# Fitting a minibinder to the helix and strand of a phage protein

The surface we are looking at is a helix and its neighboring strand on a phage protein from Eubacteriales, possibly one domain of a larger chain. Our 94-residue minibinder covers it mainly with its third and fourth helices.

The target: MSYTFQYAEVLELKKACAEHFPDHVHFHDGCGGQYFSLDEENDALCGFIAGYFAERGLTAEFTGGGTVFTVSKN

The starting binder: KKKEIKKIRKFKKLIIKILKKAAKKGSKEDVEKMAAKVFDIIENNLKEIIEKYSPKMFKDFMSAKEELGKMSAELLIDVVKDFFDNVEEAVKKS

The predicted pose of the binder on its target:
Amino acid sequence: MSYTFQYAEVLELKKACAEHFPDHVHFHDGCGGQYFSLDEENDALCGFIAGYFAERGLTAEFTGGGTVFTVSKN
Amino acid sequence: KKKEIKKIRKFKKLIIKILKKAAKKGSKEDVEKMAAKVFDIIENNLKEIIEKYSPKMFKDFMSAKEELGKMSAELLIDVVKDFFDNVEEAVKKS
């Protein structure tokens, strides 16, 4: 099972990204599960996000050429 | 479901307009006041629809009320857009 986000955690991520990047991180929450999307490919932002979650014991897995990611434990 | 989606879209547009207008004034106090108004609009007009299709998401979003009120206008608008898009998707797929 992937990690399930509460809104407060999503807000913290959005806030952290906004401090350094103009790009938006979009949160998707539906019947098929939760995922995030980015406005465009941005290696620096992807690295930031990967580091952000690694610090919190989570793993961000990127797909769609680096514009979509999911988060899992470990 | 079509009538509920129409209502969700109507209030999404209204709320985004309110927040953009507050953001143009540039006052953090004005943005905080308008964020509180946005939560009242959602609760008074959309609670029944959102709880019907996404009760956990509604509860979780409303619990973040204080934190959302402290956000920048740009970030608050982004969060609100995501929320309404998630609600609309939940209605469409239920």

Every structure and outcome here is a computer's prediction, with no laboratory measurement behind it. Each step alters the working design, meaning the best binder so far, and is compared with it.

## Step 1: Position 86

We begin in helix 4 with p.Asn86Asp, and predicted binding is about the same. Asn86 hydrogen-bonds to the backbone of target Phe27 and Asp29. Aspartate keeps only the Asp29 bond, while binder Asp78 gains one to target His24, perhaps compensating. We keep asparagine.

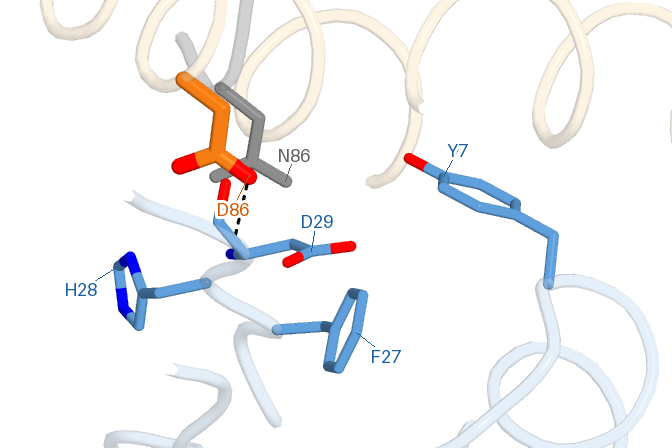
The p.Asn86Asp change near target Phe27, His28 and Asp29, with the old side chain gray, the new one orange and target residues blue. These views use one predicted model apiece and draw its polar contacts as dashes; the text follows the consensus of the predictions, so the two can differ.

## Step 2: Positions 64 and 82

Pairing p.Ala64Ile with p.Asp82Val brings a large predicted loss. Ala64, in helix 3, only grazes target Leu11. Asp82, in helix 4, forms a salt bridge with target Lys14 and hydrogen-bonds to His26 and the Phe27 backbone. Valine's side chain can do none of that, which makes it a suspect, but the variant has no reliable pose and this pair cannot separate the causes.

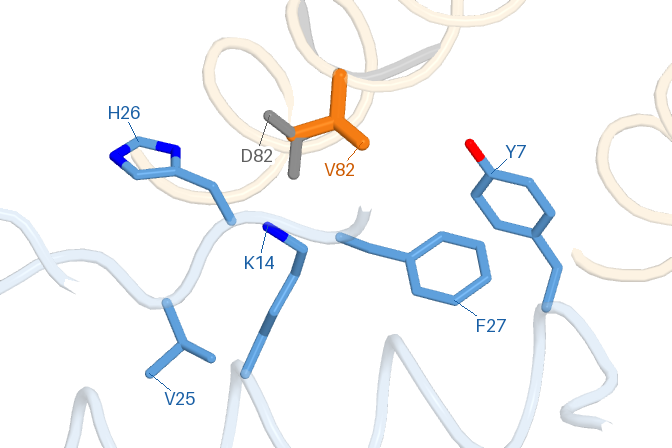
The p.Asp82Val change, laid onto the earlier design's pose, near target Lys14, His26 and Phe27.

## Step 3: Position 56

With p.Lys56Ser, the prediction holds level. This helix 3 lysine just brushes target Thr4, and serine makes no lasting contact, so there seems little to lose. Lysine stays.

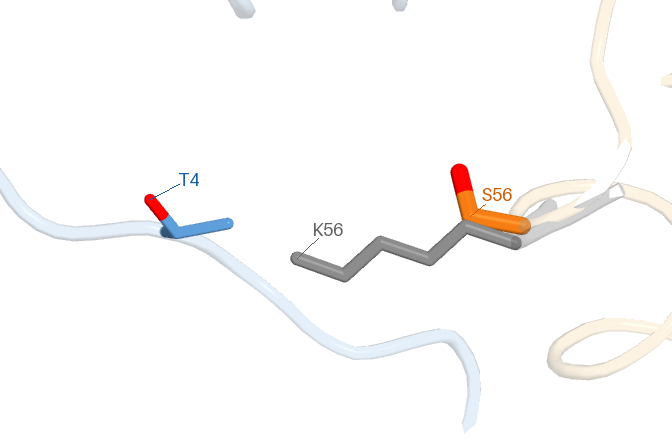
The p.Lys56Ser change beside target Thr4.

## Step 4: Position 67

Next comes p.Glu67Asp, expected to bind about as well. Glu67 lies against target Leu11 from helix 3. Aspartate, one carbon shorter, only skims Ala8 and Leu11, suggesting that this packing is dispensable. We retain glutamate.

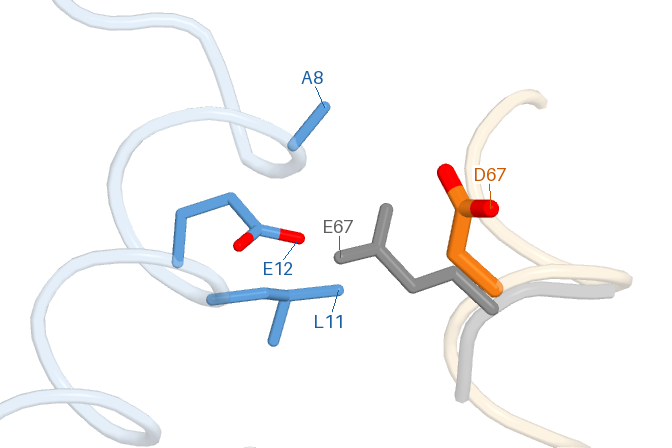
The p.Glu67Asp change with target Ala8, Leu11 and Glu12.

## Step 5: Position 82

For p.Asp82Glu, there is no clear predicted gain or loss. Glutamate keeps the salt bridge to target Lys14 and the bond to the Phe27 backbone, though it gives up the His26 hydrogen bond. Holding on to the negative charge may matter more than its exact reach. Asp82 remains.

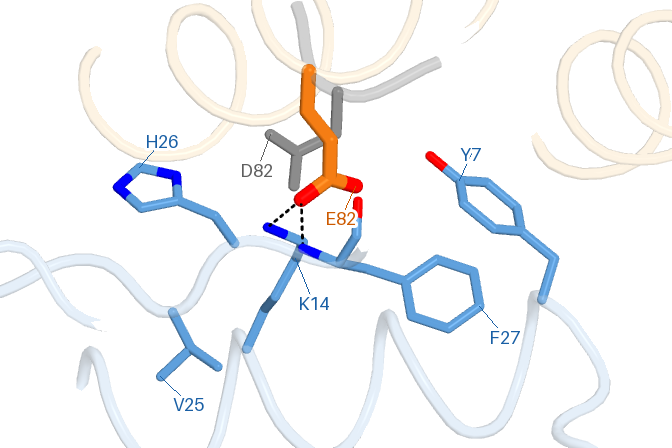
The p.Asp82Glu change among target Lys14, His26 and Phe27.

## Step 6: Position 75

The p.Leu75Trp variant is expected to be a weaker binder. Leu75, in helix 4, rests against target Lys14 and Lys15, whose long carbon stems offer a greasy surface. With tryptophan, the complex cannot be placed with confidence. Its double ring may be too bulky, though we have no contacts to confirm that.

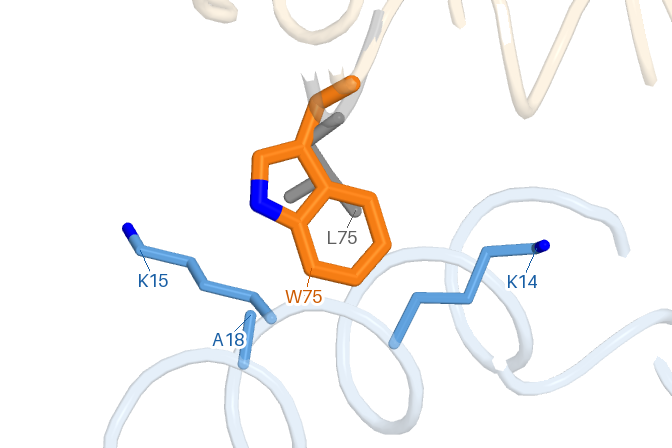
The p.Leu75Trp change near target Lys14, Lys15 and Ala18.

## Step 7: Position 60

In helix 3, p.Asp60Ser gives a predicted gain. Both residues hydrogen-bond to the backbone of target Tyr7, but serine adds a bond to Gln6, and binder Met57 now settles against Tyr7. A small hydroxyl that can donate or accept a hydrogen bond seems to suit this spot. Ser60 enters the working design.

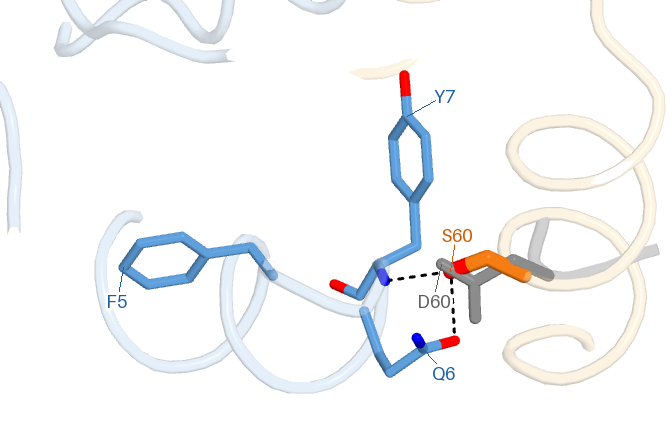
The p.Asp60Ser change with target Phe5, Gln6 and Tyr7.

## Step 8: Positions 68 and 86

Together, p.Leu68Phe and p.Asn86Gln produce a predicted loss. Phenylalanine in helix 3 meets target Leu11 as leucine does, and glutamine preserves asparagine's backbone bonds to target Phe27 and Asp29. The contacts do not explain the result, and neither change is kept.

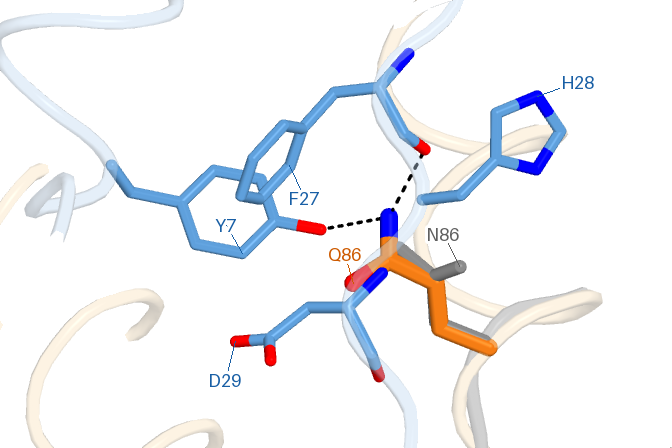
The p.Asn86Gln change near target Phe27, His28 and Asp29.

## Step 9: Position 71

With p.Met71Leu, we expect a stronger binder. In the loop between helices 3 and 4, methionine lies on target Leu11, whereas leucine leans on Lys15. Binder Glu74 also gains a hydrogen bond to target His24, and binder Val79 reaches target Tyr7. The shorter, branched side chain may help seat helix 4. We carry Leu71 forward.

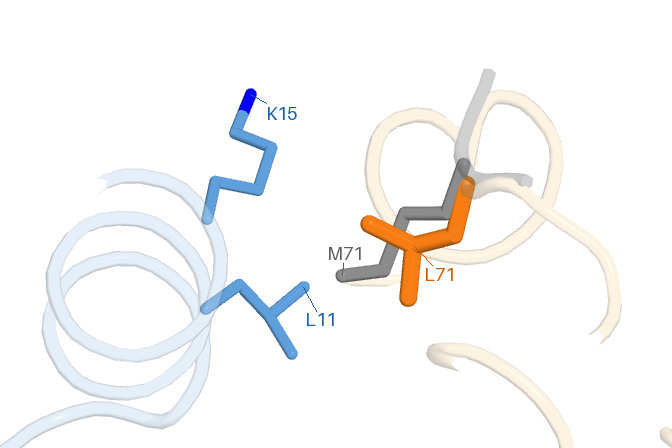
The p.Met71Leu change beside target Leu11 and Lys15.

## Step 10: Positions 75 and 79

The combination of p.Leu75His and p.Val79Asn is expected to be a much weaker binder. Leu75 covers target Lys14, Lys15 and Ala18, but histidine scarcely reaches Ala18. Asparagine trades Val79's contact with target Leu11 for hydrogen bonds to Tyr7 and Lys14, and binder Asp82 loses its bond to the target's Phe27 backbone. Polar bonds seem poor payment for nonpolar packing here, although we cannot divide the blame.

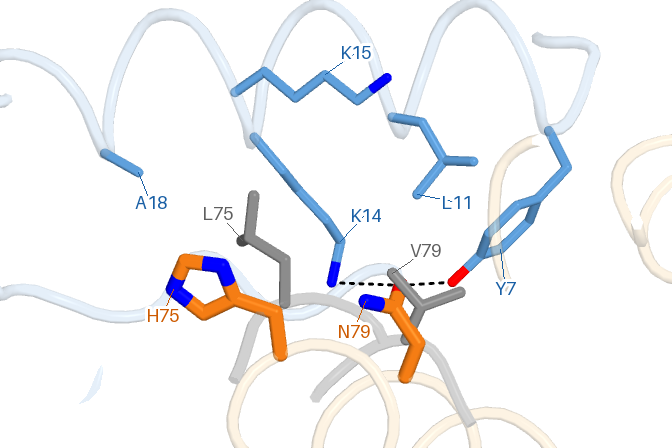
The p.Leu75His and p.Val79Asn changes with target Tyr7, Leu11, Lys14, Lys15 and Ala18.

## Step 11: Position 83

A large predicted loss follows p.Phe83Gly. The Phe83 ring sits against target Tyr7, and glycine leaves nothing in its place. Binder Glu74 and Asn86 lose contacts too. Glycine favors flexibility, so it may loosen helix 4 as well as removing aromatic packing.

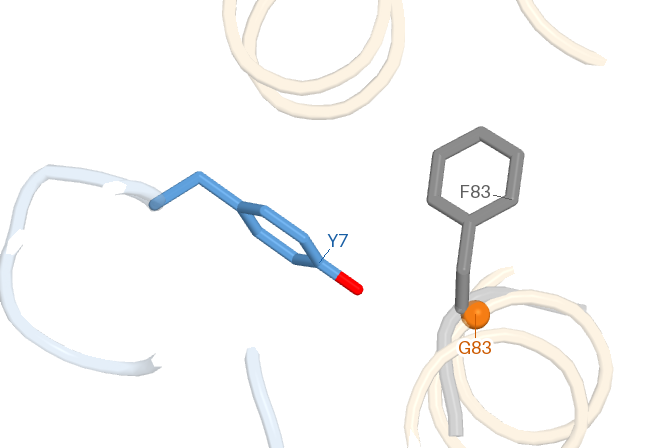
The p.Phe83Gly change beside target Tyr7.

## Step 12: Positions 18 and 79

Combining p.Ile18Lys with p.Val79Thr leaves predicted binding essentially unchanged. Position 18, in helix 1, has no persistent target contact either way. Threonine is branched like valine and still touches target Tyr7 and Leu11, though no longer Lys14. Similar shape may be why its hydroxyl is tolerated. Neither change is adopted.

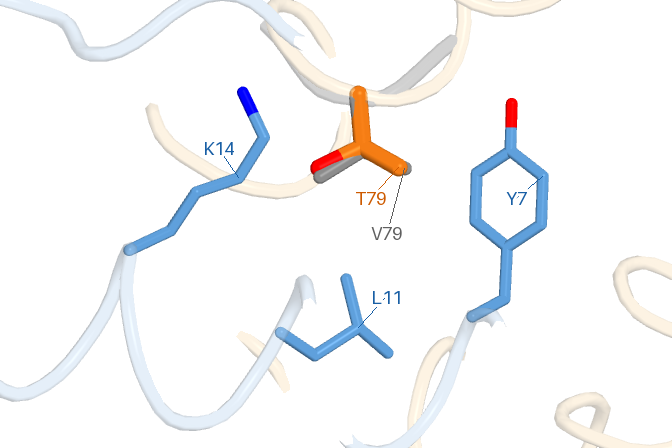
The p.Val79Thr change with target Tyr7, Leu11 and Lys14.

## Step 13: Positions 68 and 78

For p.Leu68Ala with p.Asp78Leu, the outcome is a predicted loss. Alanine hardly reaches target Leu11. At position 78 in helix 4, leucine still touches target His24 but cannot form aspartate's salt bridge to Lys14. Either the thinner packing or the missing charge could be responsible, so we keep both originals.

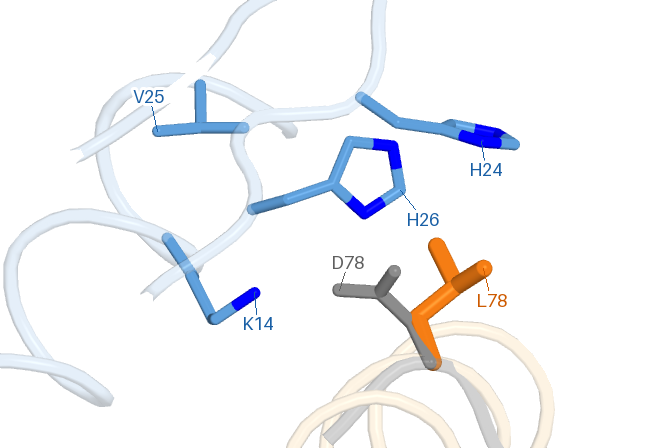
The p.Asp78Leu change near target Lys14, His24 and His26.

## Step 14: Positions 68 and 74

Now p.Leu68Phe joins p.Glu74Phe, with no appreciable predicted difference. Phe68 again lies on target Leu11. Phe74, in helix 4, replaces a hydrogen bond to target His24 with packing, while binder Asp78 picks up a bond to that histidine. Both rings appear to fit, but neither is carried forward.

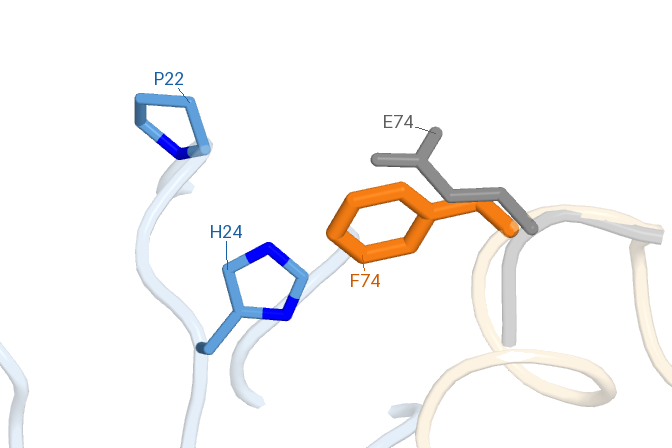
The p.Glu74Phe change beside target Pro22 and His24.

## Step 15: Position 89

The prediction for p.Glu89Asn is a draw. Neither side chain, late in helix 4, stays in touch with the target, which probably explains why the charge makes so little difference. Glu89 stays.

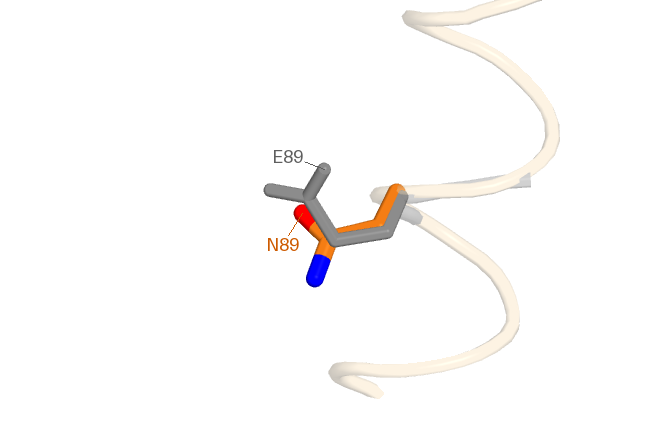
The p.Glu89Asn change, with no target residue close enough to draw.

## Step 16: Position 64

On its own, p.Ala64Ile is expected to bind much as before. Isoleucine presses on target Tyr7 and Ala8, which alanine only brushes, but binder Val79 loses its hold on Tyr7 and Leu11. Packing seems to be redistributed, and we keep alanine. This also points toward p.Asp82Val as the trouble in step 2, though the working design has since changed.

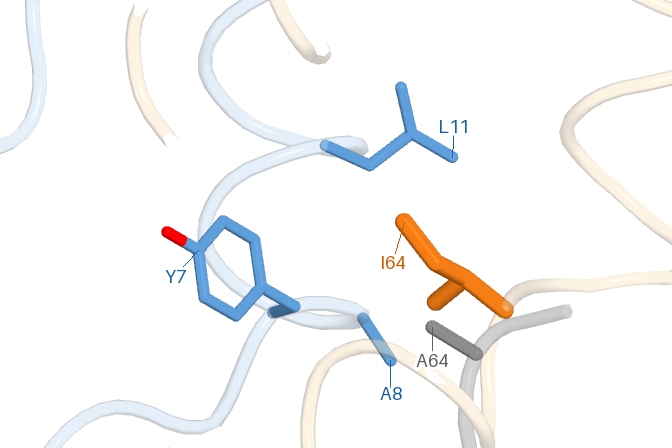
The p.Ala64Ile change with target Tyr7, Ala8 and Leu11.

## Step 17: Position 75

We turn to p.Leu75Tyr and find a large predicted loss. Tyrosine keeps leucine's contacts with target Lys14 and Ala18, leaves Lys15, and reaches His24 and the Asp23 backbone, where it forms a hydrogen bond. Taken with the tryptophan and histidine variants, this suggests that the site fits a compact aliphatic side chain better than a ring.

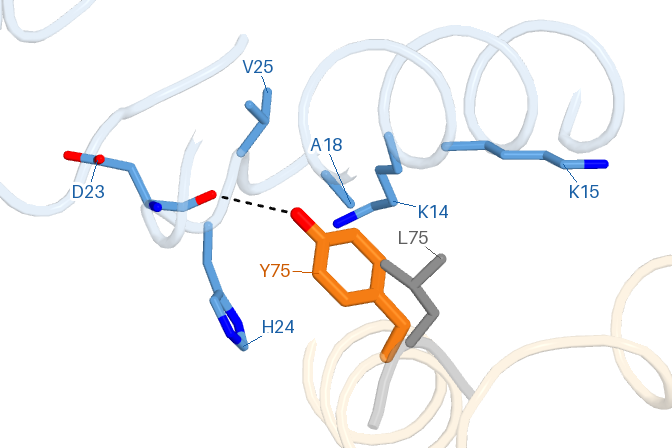
The p.Leu75Tyr change among target Lys14, Lys15, Ala18, Asp23 and His24.

## Step 18: Position 86

With p.Asn86Gln alone, a much weaker binder is expected. Glutamine merely rests on target Phe27, losing asparagine's backbone bonds, and binder Ser60 and Glu74 lose their bonds to target Gln6 and His24. The extra carbon may be awkward against the strand. Glutamine kept the backbone bonds in step 8, which also fared poorly, so their absence may be only part of the explanation.

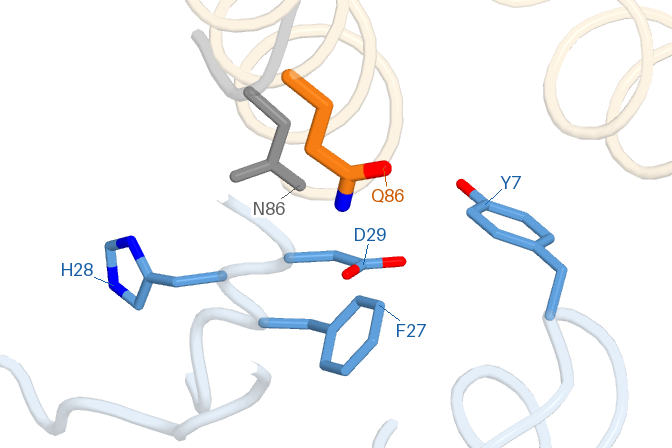
The p.Asn86Gln change with target Tyr7, Phe27, His28 and Asp29.

## Step 19: Positions 28 and 70

Two charge reversals, p.Lys28Glu and p.Lys70Glu, yield a predicted gain. Binder position 28, in a loop, makes no regular target contact before or after. At position 70 in helix 3, lysine has none either, while glutamate just grazes target Lys15. Binder Glu67 gains contact with target Ala8, although binder Glu74 and Val79 lose those with His24 and Tyr7. Less positive charge may suit the target's lysines, but the contacts say little and neither change can be credited alone. Both are kept.

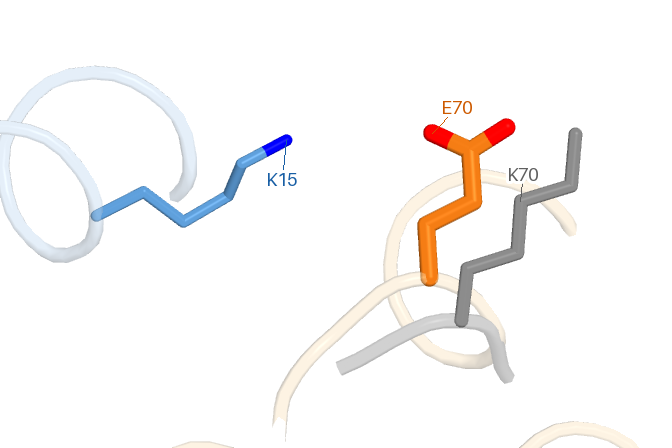
The p.Lys70Glu change beside target Lys15.

## What this target wants

The best design overall carries p.Lys28Glu, p.Asp60Ser, p.Lys70Glu and p.Met71Leu. It has a confidently modelled interface and is expected to be a much stronger binder than the start.

Its sequence: KKKEIKKIRKFKKLIIKILKKAAKKGSEEDVEKMAAKVFDIIENNLKEIIEKYSPKMFKSFMSAKEELGELSAELLIDVVKDFFDNVEEAVKKS

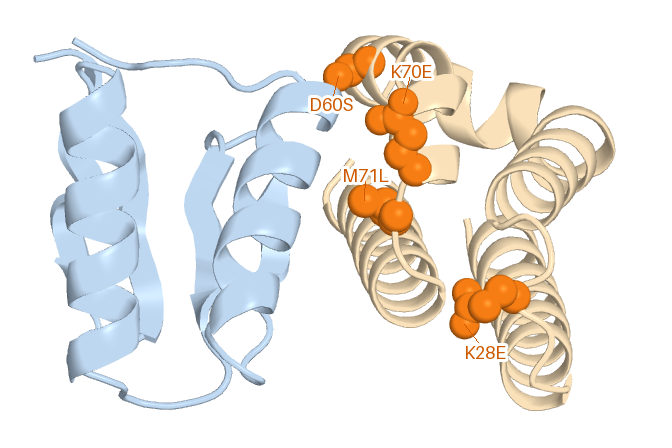
The final complex, with the target pale blue, the binder pale orange and side chains that differ from the start as orange spheres.

Along the target's helix, the predictions favor well-fitted nonpolar packing. Binder Phe83, joined by Phe61, covers target Tyr7. Binder Leu68, Leu71, Leu75 and Val79 cover target Leu11, Ala18 and the stems of Lys14 and Lys15. Leucine is preferred at 71 and especially at 75, while 64, 68 and 79 appear to allow some variation.

Around that patch, they favor polar groups of the right reach: serine at binder position 60 for target Gln6 and the Tyr7 backbone, and asparagine at 86, with aspartate tolerated, for the target's strand. Target Lys14 is best met by an acid at binder position 82, and probably at 78. Glutamates at binder positions 28 and 70 are favored as a pair.

The predictions argue against rings at binder position 75, glycine at 83, glutamine at 86 and, less directly, nonpolar replacements for the acids facing target Lys14. They also caution against chasing new hydrogen bonds at the expense of a side chain that already fits.